# Redesigning a nanobody against a Pseudomonas acyltransferase

Target, a Pseudomonas acyltransferase: MLQAFIVVDSCEYRLTGTPKIRKSFPKMLAGFELDTLIQRGLKVGENFSMQPDCFIDFSHCWLITIGSSVRFAPRVQLIAHDGSLRGTTGRVKIGLIKIGDNVFIGNGAIVLPGVTIGDNTVIGAGSVVTKDIPPNSVACGNPARVICATSDLANKGQTHPDAAVFDTNYTIERNISDSMKKEMIEALSNNGRIGYIHLK

Starting nanobody, numbered sequentially along its chain: EVQLVESGGGLVQAGGSLRLSCAASGFTISSNDSTWYRQAPGKEREWVAAIVDNDVKIYADSVKGRFTISRDNSKNTVYLQMNSLKPEDTAVYYCNVQGDIGDYDSISYWGQGTQVTVSS

Modelled complex:
């Protein structure tokens, strides 16, 4: 029973026609549970969090090290092996992936074998990281390129003087009301279109 | 054959300056990312500064405002100007150049290192 949560049987289960007794499977079972990955050799620091539909290379995860205070947005992929030339060369490329401390990896970004991402770095959504990214960097694109220092991005976020700021009551988790939703829309429509939710 | 050769290290008193050079041969630095690292005895290698292929320059917090990375494409050389040196800057400094080799792949080259010693 426990191994059923580690395997992507829910996807095959639905595809094979009879076995959907498991109805809707939690999103964490589209990949392996973090504890299983750690048992297979994944190294993860403190305060790591990831959003749904991320993929950590479960068959090569001992090649992957993730630092502390790392956050993944949805659909982030860490890929420690590449079989694209297997038919031509008979070889599968493998590489270490090292993610430093205080790193944010944006929605749908892909990290390829052999990449080190330095501390205090932001990877933009949809990026394909093909080579090392130095610390304190903001990188984006396919292939990803450094576009500025992380401090430059943080300063821009602090220099939107007209931006609306909402507290955590304006979230799904705190049961945002329809009137609060309308308030957010009007505030963002009338000035700046960009706002913030202040999280302590 | 690709080679990176660092030079310009030495002994200097605190508050002094040094300029490190990393001369590349067999590989063009202008279209690639160049990085300086340093390693003090008994410590892990520490990132110092980078200049990427679009000339964006990024620095470690500990050196920002004191060190300046630059390159001279005509000499295929990356520089690290180190001002206001402190004893904690004492280390072997390494040059790294990383470039794309196509098909979402890259390659990394390292120099031999140059010693910087800052006396108090």
């Amino acid at each position: 029973m426990l191994q059923a949560f580690i395997v992507v049987d829910s996807c095959e289960y639905r595809l094979t026609g009879t076995p959907k007794i498991r109805k809707s499977f939690p999103k964490m079972l589209a990949g392996f549970e973090l504890d299983t990955l750690i048992q297979r050799g994944l190294k993860v620091g403190e305060n790591f969090s990831m959003q749904p539909d991320c993929f950590i290379d479960f068959s090569h995860c001992w090649l992957i090290t993730i630092g502390s205070s790392v956050r993944f947005a949805p659909r982030v992929q860490l890929i420690a092996h590449d079989g694209s030339l297997r038919g031509t060369t008979g070889r599968v490329k493998i590489g270490l992936i090292k993610i430093g401390d205080n790193v944010f990896i944006g929605n749908g970004a892909i990290v390829l074998p052999g990449v080190t991402i330095g501390d205090n770095t932001v990877i933009g959504a949809g990026s394909v990281v093909t080579k090392d990214i130095p610390p304190n960097s903001v990188a984006c694109g396919n292939p990803a390129r450094v576009i500025c220092a992380t401090s430059d991005l943080a300063n821009k976020g602090q220099t939107h003087p007209d931006a609306a700021v909402f507290d955590t009551n304006y979230t799904i988790e705190r049961n945002i009301s329809d009137s609060m939703k309308k308030e957010m829309i009007e505030a963002l429509s009338n000035n700046g279109r960009i706002g913030y939710i202040h999280l302590k | 054959e690709v080679q990176l050769v660092e030079s310009g290290g030495g002994l200097v008193q605190a508050g002094g300056s040094l300029r490190l050079s990393c001369a590349a041969s067999g590989f063009t630095i202008s279209s690639n990312d160049s990085t300086w690292y340093r390693q003090a005895p008994g410590k892990e290698r520490e990132w110092v500064a980078a200049i990427v292929d679009n000339d964006v320059k990024i620095y470690a917090d500990s050196v920002k405002g004191r060190f300046t990375i630059s390159r001279d494409n005509s000499k295929n050389t990356v520089y690290l100007q180190m001002n206001s040196l402190k004893p904690e800057d004492t280390a072997v400094y390494y040059c790294n150049v990383q470039g794309d080799i196509g098909d979402y792949d890259s390659i990394s080259y390292w120099g031999q290192g140059t010693q910087v010693t800052v006396s108090s």

All structures and binding outcomes here are computed predictions, not measurements.

## Design 1

Q: Could V56I cost the binder some of its grip on the target?

A: No, the predicted grip tightens, and this design becomes the parent. In the binder's CDR2, V56 rests against target strand residues I147 and C148. Isoleucine keeps both and also reaches target V146, so its extra carbon probably fills out a hydrophobic contact.

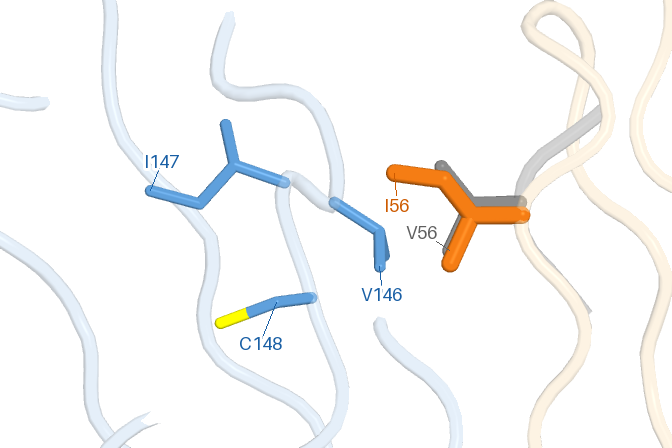
V56I beside target V146, I147 and C148, with the old side chain gray, the new one orange and target residues blue. The close-ups each come from a single predicted structure, whose polar contacts are dashed; only those that persist from model to model count as bonds in the text.

## Design 2

Q: Might D33G+I56F+D100P make this a weaker binder?

A: Yes, far weaker in prediction, and the parent stays. In the parent, D33 in CDR1 and D100 in CDR3 form salt bridges with target K131 and R145, respectively, while I56 lies along target V146 to C148. The variant cannot be placed reliably. Lost charges, a bulky ring or altered loop flexibility could each contribute.

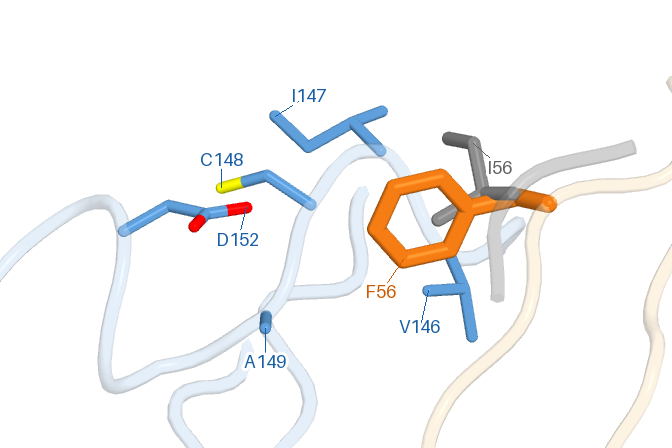
I56F with target V146, I147, C148, A149 and D152.

## Design 3

Q: Does the Y59T+Q98H+S106N variant hold the target more tightly?

A: Seemingly not; its modelled grip loosens, and the parent is kept. In CDR2, T59 preserves Y59's backbone hydrogen bond to target N136. In CDR3, H98 still touches target D132 but loses K131, while N106 stays against K131 and adds hydrogen bonds to target G114 and D132. Binder Y104 no longer packs against target N142. Extra hydrogen bonds evidently do not guarantee a gain.

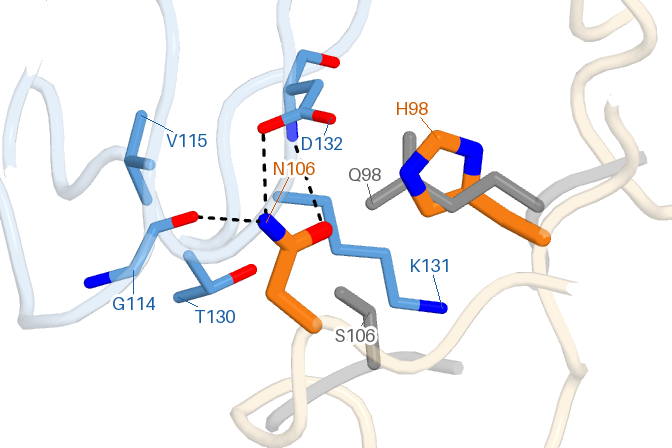
Q98H+S106N with target G114, V115, T130, K131 and D132.

## Design 4

Q: Could S106G cost the binder some grip?

A: Yes, the computed grip loosens, so the replacement is dropped. Binder S106 leans on target K131, whereas glycine makes no lasting contact. Binder Y104 also loses its packing and hydrogen bond with target N142, although binder Q98 gains a hydrogen bond to target D132. A side chain at 106 may help steady CDR3.

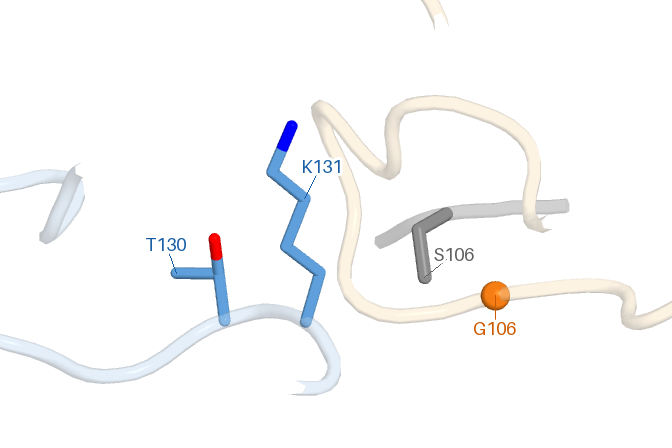
S106G with target T130 and K131.

## Design 5

Q: Can you tell me whether D105E makes this a weaker binder?

A: Not weaker, just about equivalent in prediction, so the parent stays. In CDR3, either acid forms a salt bridge with target K93. The longer glutamate also packs against that lysine without clear benefit, suggesting that charge matters more here than reach.

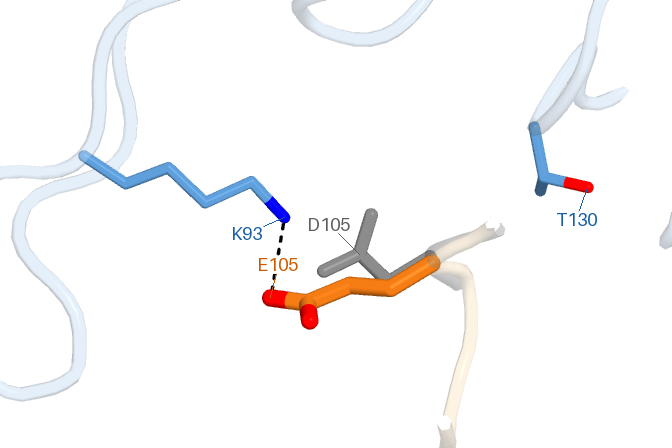
D105E with target K93 and T130.

## Design 6

Q: Does D53I+Q98T+Y104M give a tighter hold on the target?

A: Seemingly not; the predicted hold is far looser, and the parent stands. The parent's D53 pairs with target R145, its Q98 touches target K131 and D132, and its Y104 nestles among target L112, V128, T130 and N142. No dependable binding arrangement emerges for the variant, and the loss cannot be assigned to one replacement.

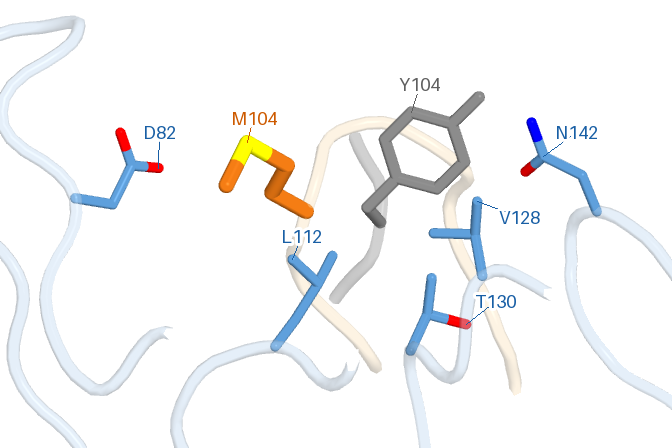
Y104M with target D82, L112, V128, T130 and N142.

## Design 7

Q: Could V52F+I58T+G99E loosen the binder's grip?

A: Yes, it loosens in the model, and none of these is kept. In CDR2, F52 adds target P134 to valine's contact with V146, while the smaller, polar T58 keeps target A149 but loses N136. Binder position 99 makes no stable contact either way. Target K131 now packs against binder D100 instead of S106. Poorer packing at 58 is one possible cause.

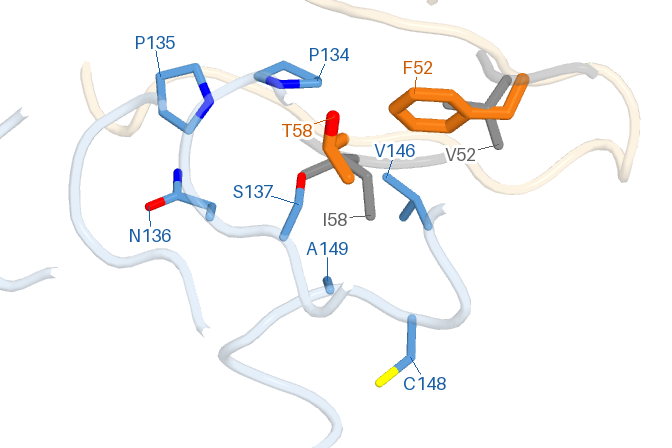
V52F+I58T with target residues including P134, N136, V146 and A149.

## Design 8

Q: I wonder, does D53A make this a weaker binder?

A: Not weaker; predicted binding is about the same, and the parent keeps D53. Alanine gives up this CDR2 residue's salt bridge with target R145. That bridge appears dispensable, perhaps because binder D100 also pairs with the same arginine.

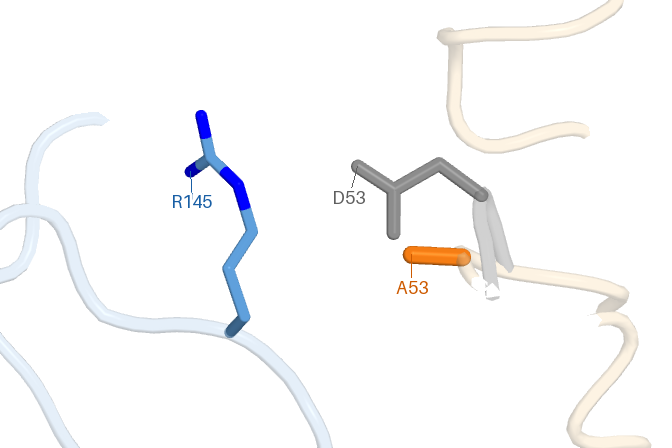
D53A with target R145.

## Design 9

Q: Does the Y104I variant hold on more tightly?

A: Seemingly not; its computed grip loosens greatly, so the parent stays. Binder Y104 lies against target L112, V128, T130 and N142 and hydrogen bonds to N142. Isoleucine maintains none of this. Hydrophobicity alone appears insufficient: the site probably suits tyrosine's reach, flat ring and polar tip.

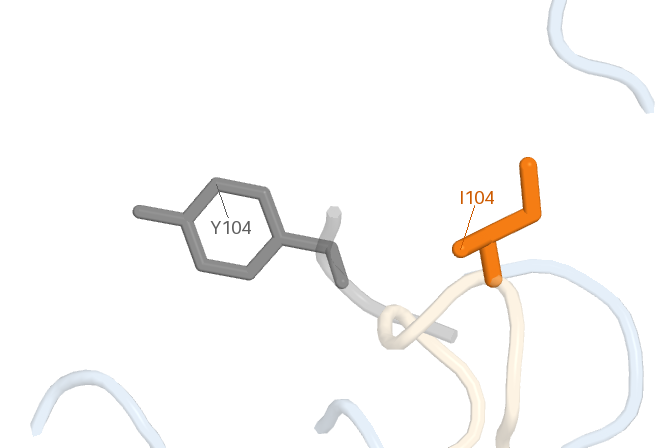
Y104I, with the parent laid onto the variant's pose.

## Design 10

Q: Could S108K cost the binder some of its hold?

A: No, the predicted hold tightens, and this becomes the parent. In CDR3, S108 has no lasting contact with the target. Lysine reaches target D132, packing against it and forming a salt bridge, and hydrogen bonds to the backbone of target G114. Binder D53 also gains a bridge to target K131. Length and positive charge likely both help.

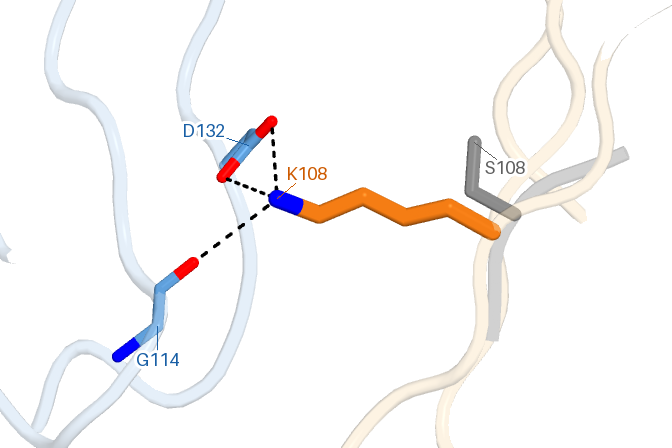
S108K with target G114 and D132.

## Design 11

Q: Might A50D+D53N+I56Y make the binder weaker?

A: Yes, it is predicted to be much weaker, and the parent is retained. Binder D50 puts a charge against nonpolar target P134, where alanine sat. N53 touches target R145 but loses the bridges to it and K131. Y56 trades target I147 for a hydrogen bond to the backbone of A149. Binder N54 loses its bond to target V146, and binder I58 leaves target N136 and A149, suggesting that CDR2 as a whole sits less well.

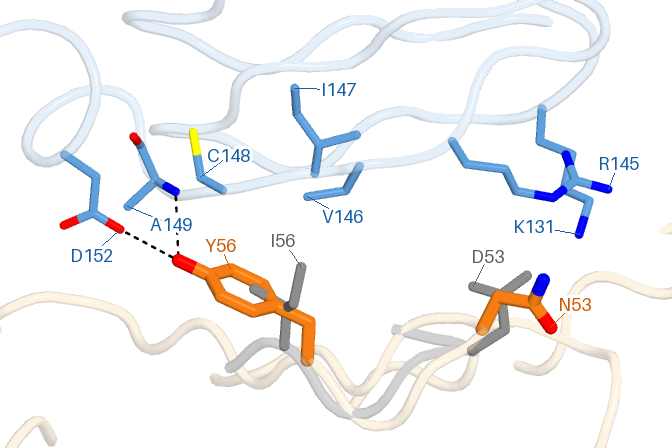
D53N+I56Y with target residues including K131 and R145 to A149.

## Design 12

Q: Does the D53A+I56S+Y104D variant grip the target more firmly?

A: Seemingly not; its modelled grip is far looser, and the parent stays. Its placement is too uncertain to read contacts. The replacements remove the acid facing target K131 and R145, the hydrophobic group on V146 to C148, and the ring on L112 and T130. Design 9 makes the lost tyrosine a likely contributor, while D53A alone changes little in an earlier parent.

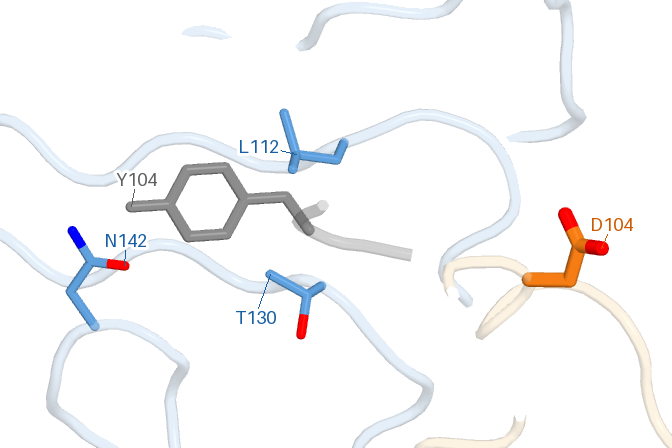
Y104D, with the variant laid onto the parent's pose, beside target L112, T130 and N142.

## Design 13

Q: Could D55G+I58L+S106V cost the binder some grip?

A: No, the predicted grip tightens, and all three pass into the new parent. Binder L58 keeps target A149 and exchanges N136 for P134 and S137. V106 still rests on target K131 but lacks serine's hydrogen bond to the backbone of target T130. Binder position 55 has no stable contact before or after. Better nonpolar fit or an easier CDR2 turn could explain the gain, but no replacement is tested alone.

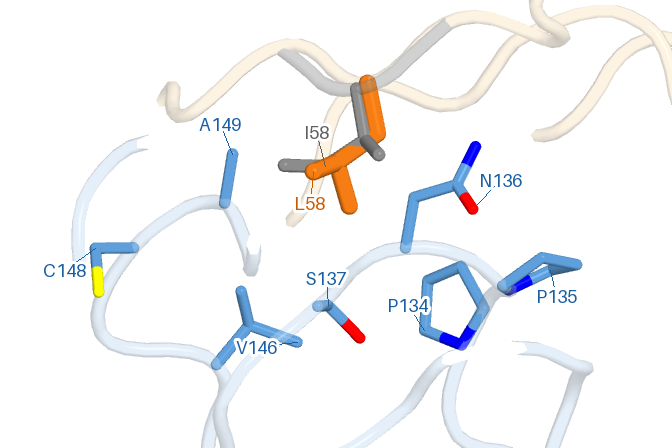
I58L with target residues including P134, N136, S137 and A149.

## Design 14

Q: Can you tell me whether I56L+Q98R+D105Y weakens binding?

A: Yes, computed binding is far weaker, so the parent stands. The parent's I56 touches target V146 and I147, its Q98 hydrogen bonds to the backbone of target D132, and its D105 pairs with target K93. The variant has no trustworthy pose. Losing that acid, or putting arginine near target K131, may be responsible.

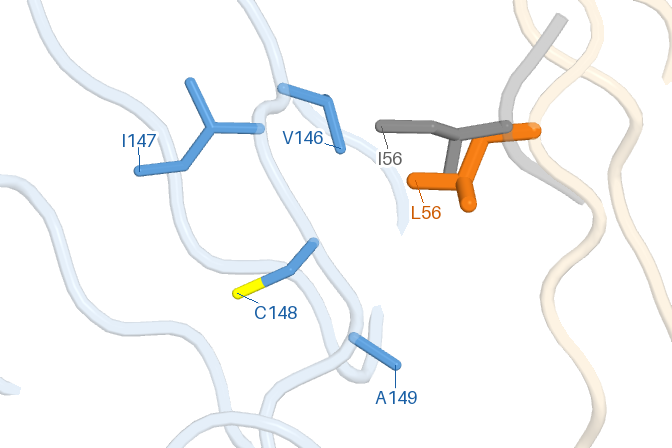
I56L with target V146, I147, C148 and A149.

## Design 15

Q: Does the D33E+V52I+D100E variant hold the target more tightly?

A: Seemingly not; its predicted grip loosens sharply, and the parent is kept. Binder E33 touches target P134 instead of pairing with K131. E100 loses the bridge to target R145 and only grazes T130, K131 and P143. Binder I52 keeps target V146, but binder D53 loses its bridge to K131. With charges unchanged, side-chain geometry is the likely problem.

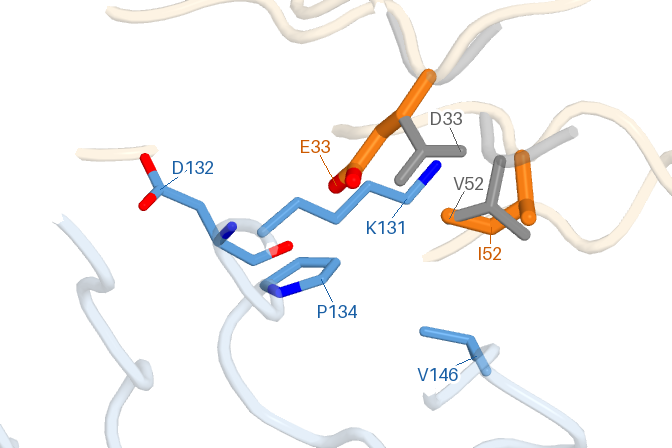
D33E+V52I with target K131, D132, P134 and V146.

## The final design

Design 13 is the overall best. It carries D55G+V56I+I58L+S106V+S108K and is predicted to bind far better than the start, with a confidently modelled interface.

Final sequence: EVQLVESGGGLVQAGGSLRLSCAASGFTISSNDSTWYRQAPGKEREWVAAIVDNGIKLYADSVKGRFTISRDNSKNTVYLQMNSLKPEDTAVYYCNVQGDIGDYDVIKYWGQGTQVTVSS

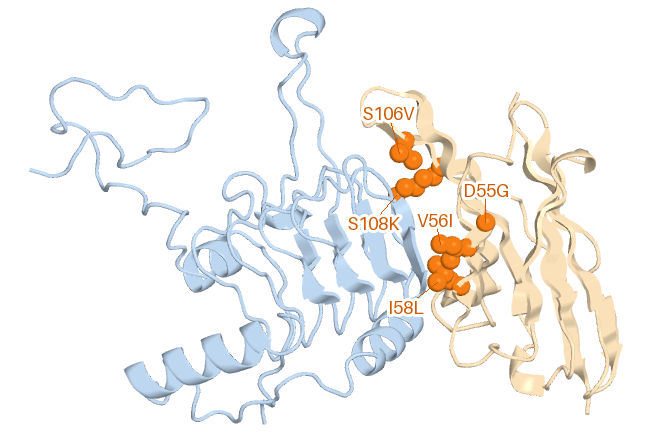
The final complex, target pale blue and binder pale orange, with side chains that differ from the start as orange spheres.

## What this target wants from a binder

The predictions favor moderately sized nonpolar side chains against target P134 and the V146 to A149 strand: binder A50, V52, I56 and L58. Framework W47 covers target P134 and P135, while binder N54 and Y59 add hydrogen bonds nearby.

In CDR3, single replacements support tyrosine at 104 against target L112, T130 and N142, lysine at 108 for target D132, and a side chain at 106 against target K131. Binder Q98 bonds to the backbone of target D132. Aspartates at binder 33, 100 and 105 meet target K131, R145 and K93, respectively; glutamate also serves at 105, and the acid at 53 looks optional.

The predictions argue against isoleucine at 104 and glycine at 106. Less certainly, because these replacements come in combinations, they also disfavor aromatic rings at 56, charge at 50, replacing Q98, and longer acids at 33 and 100.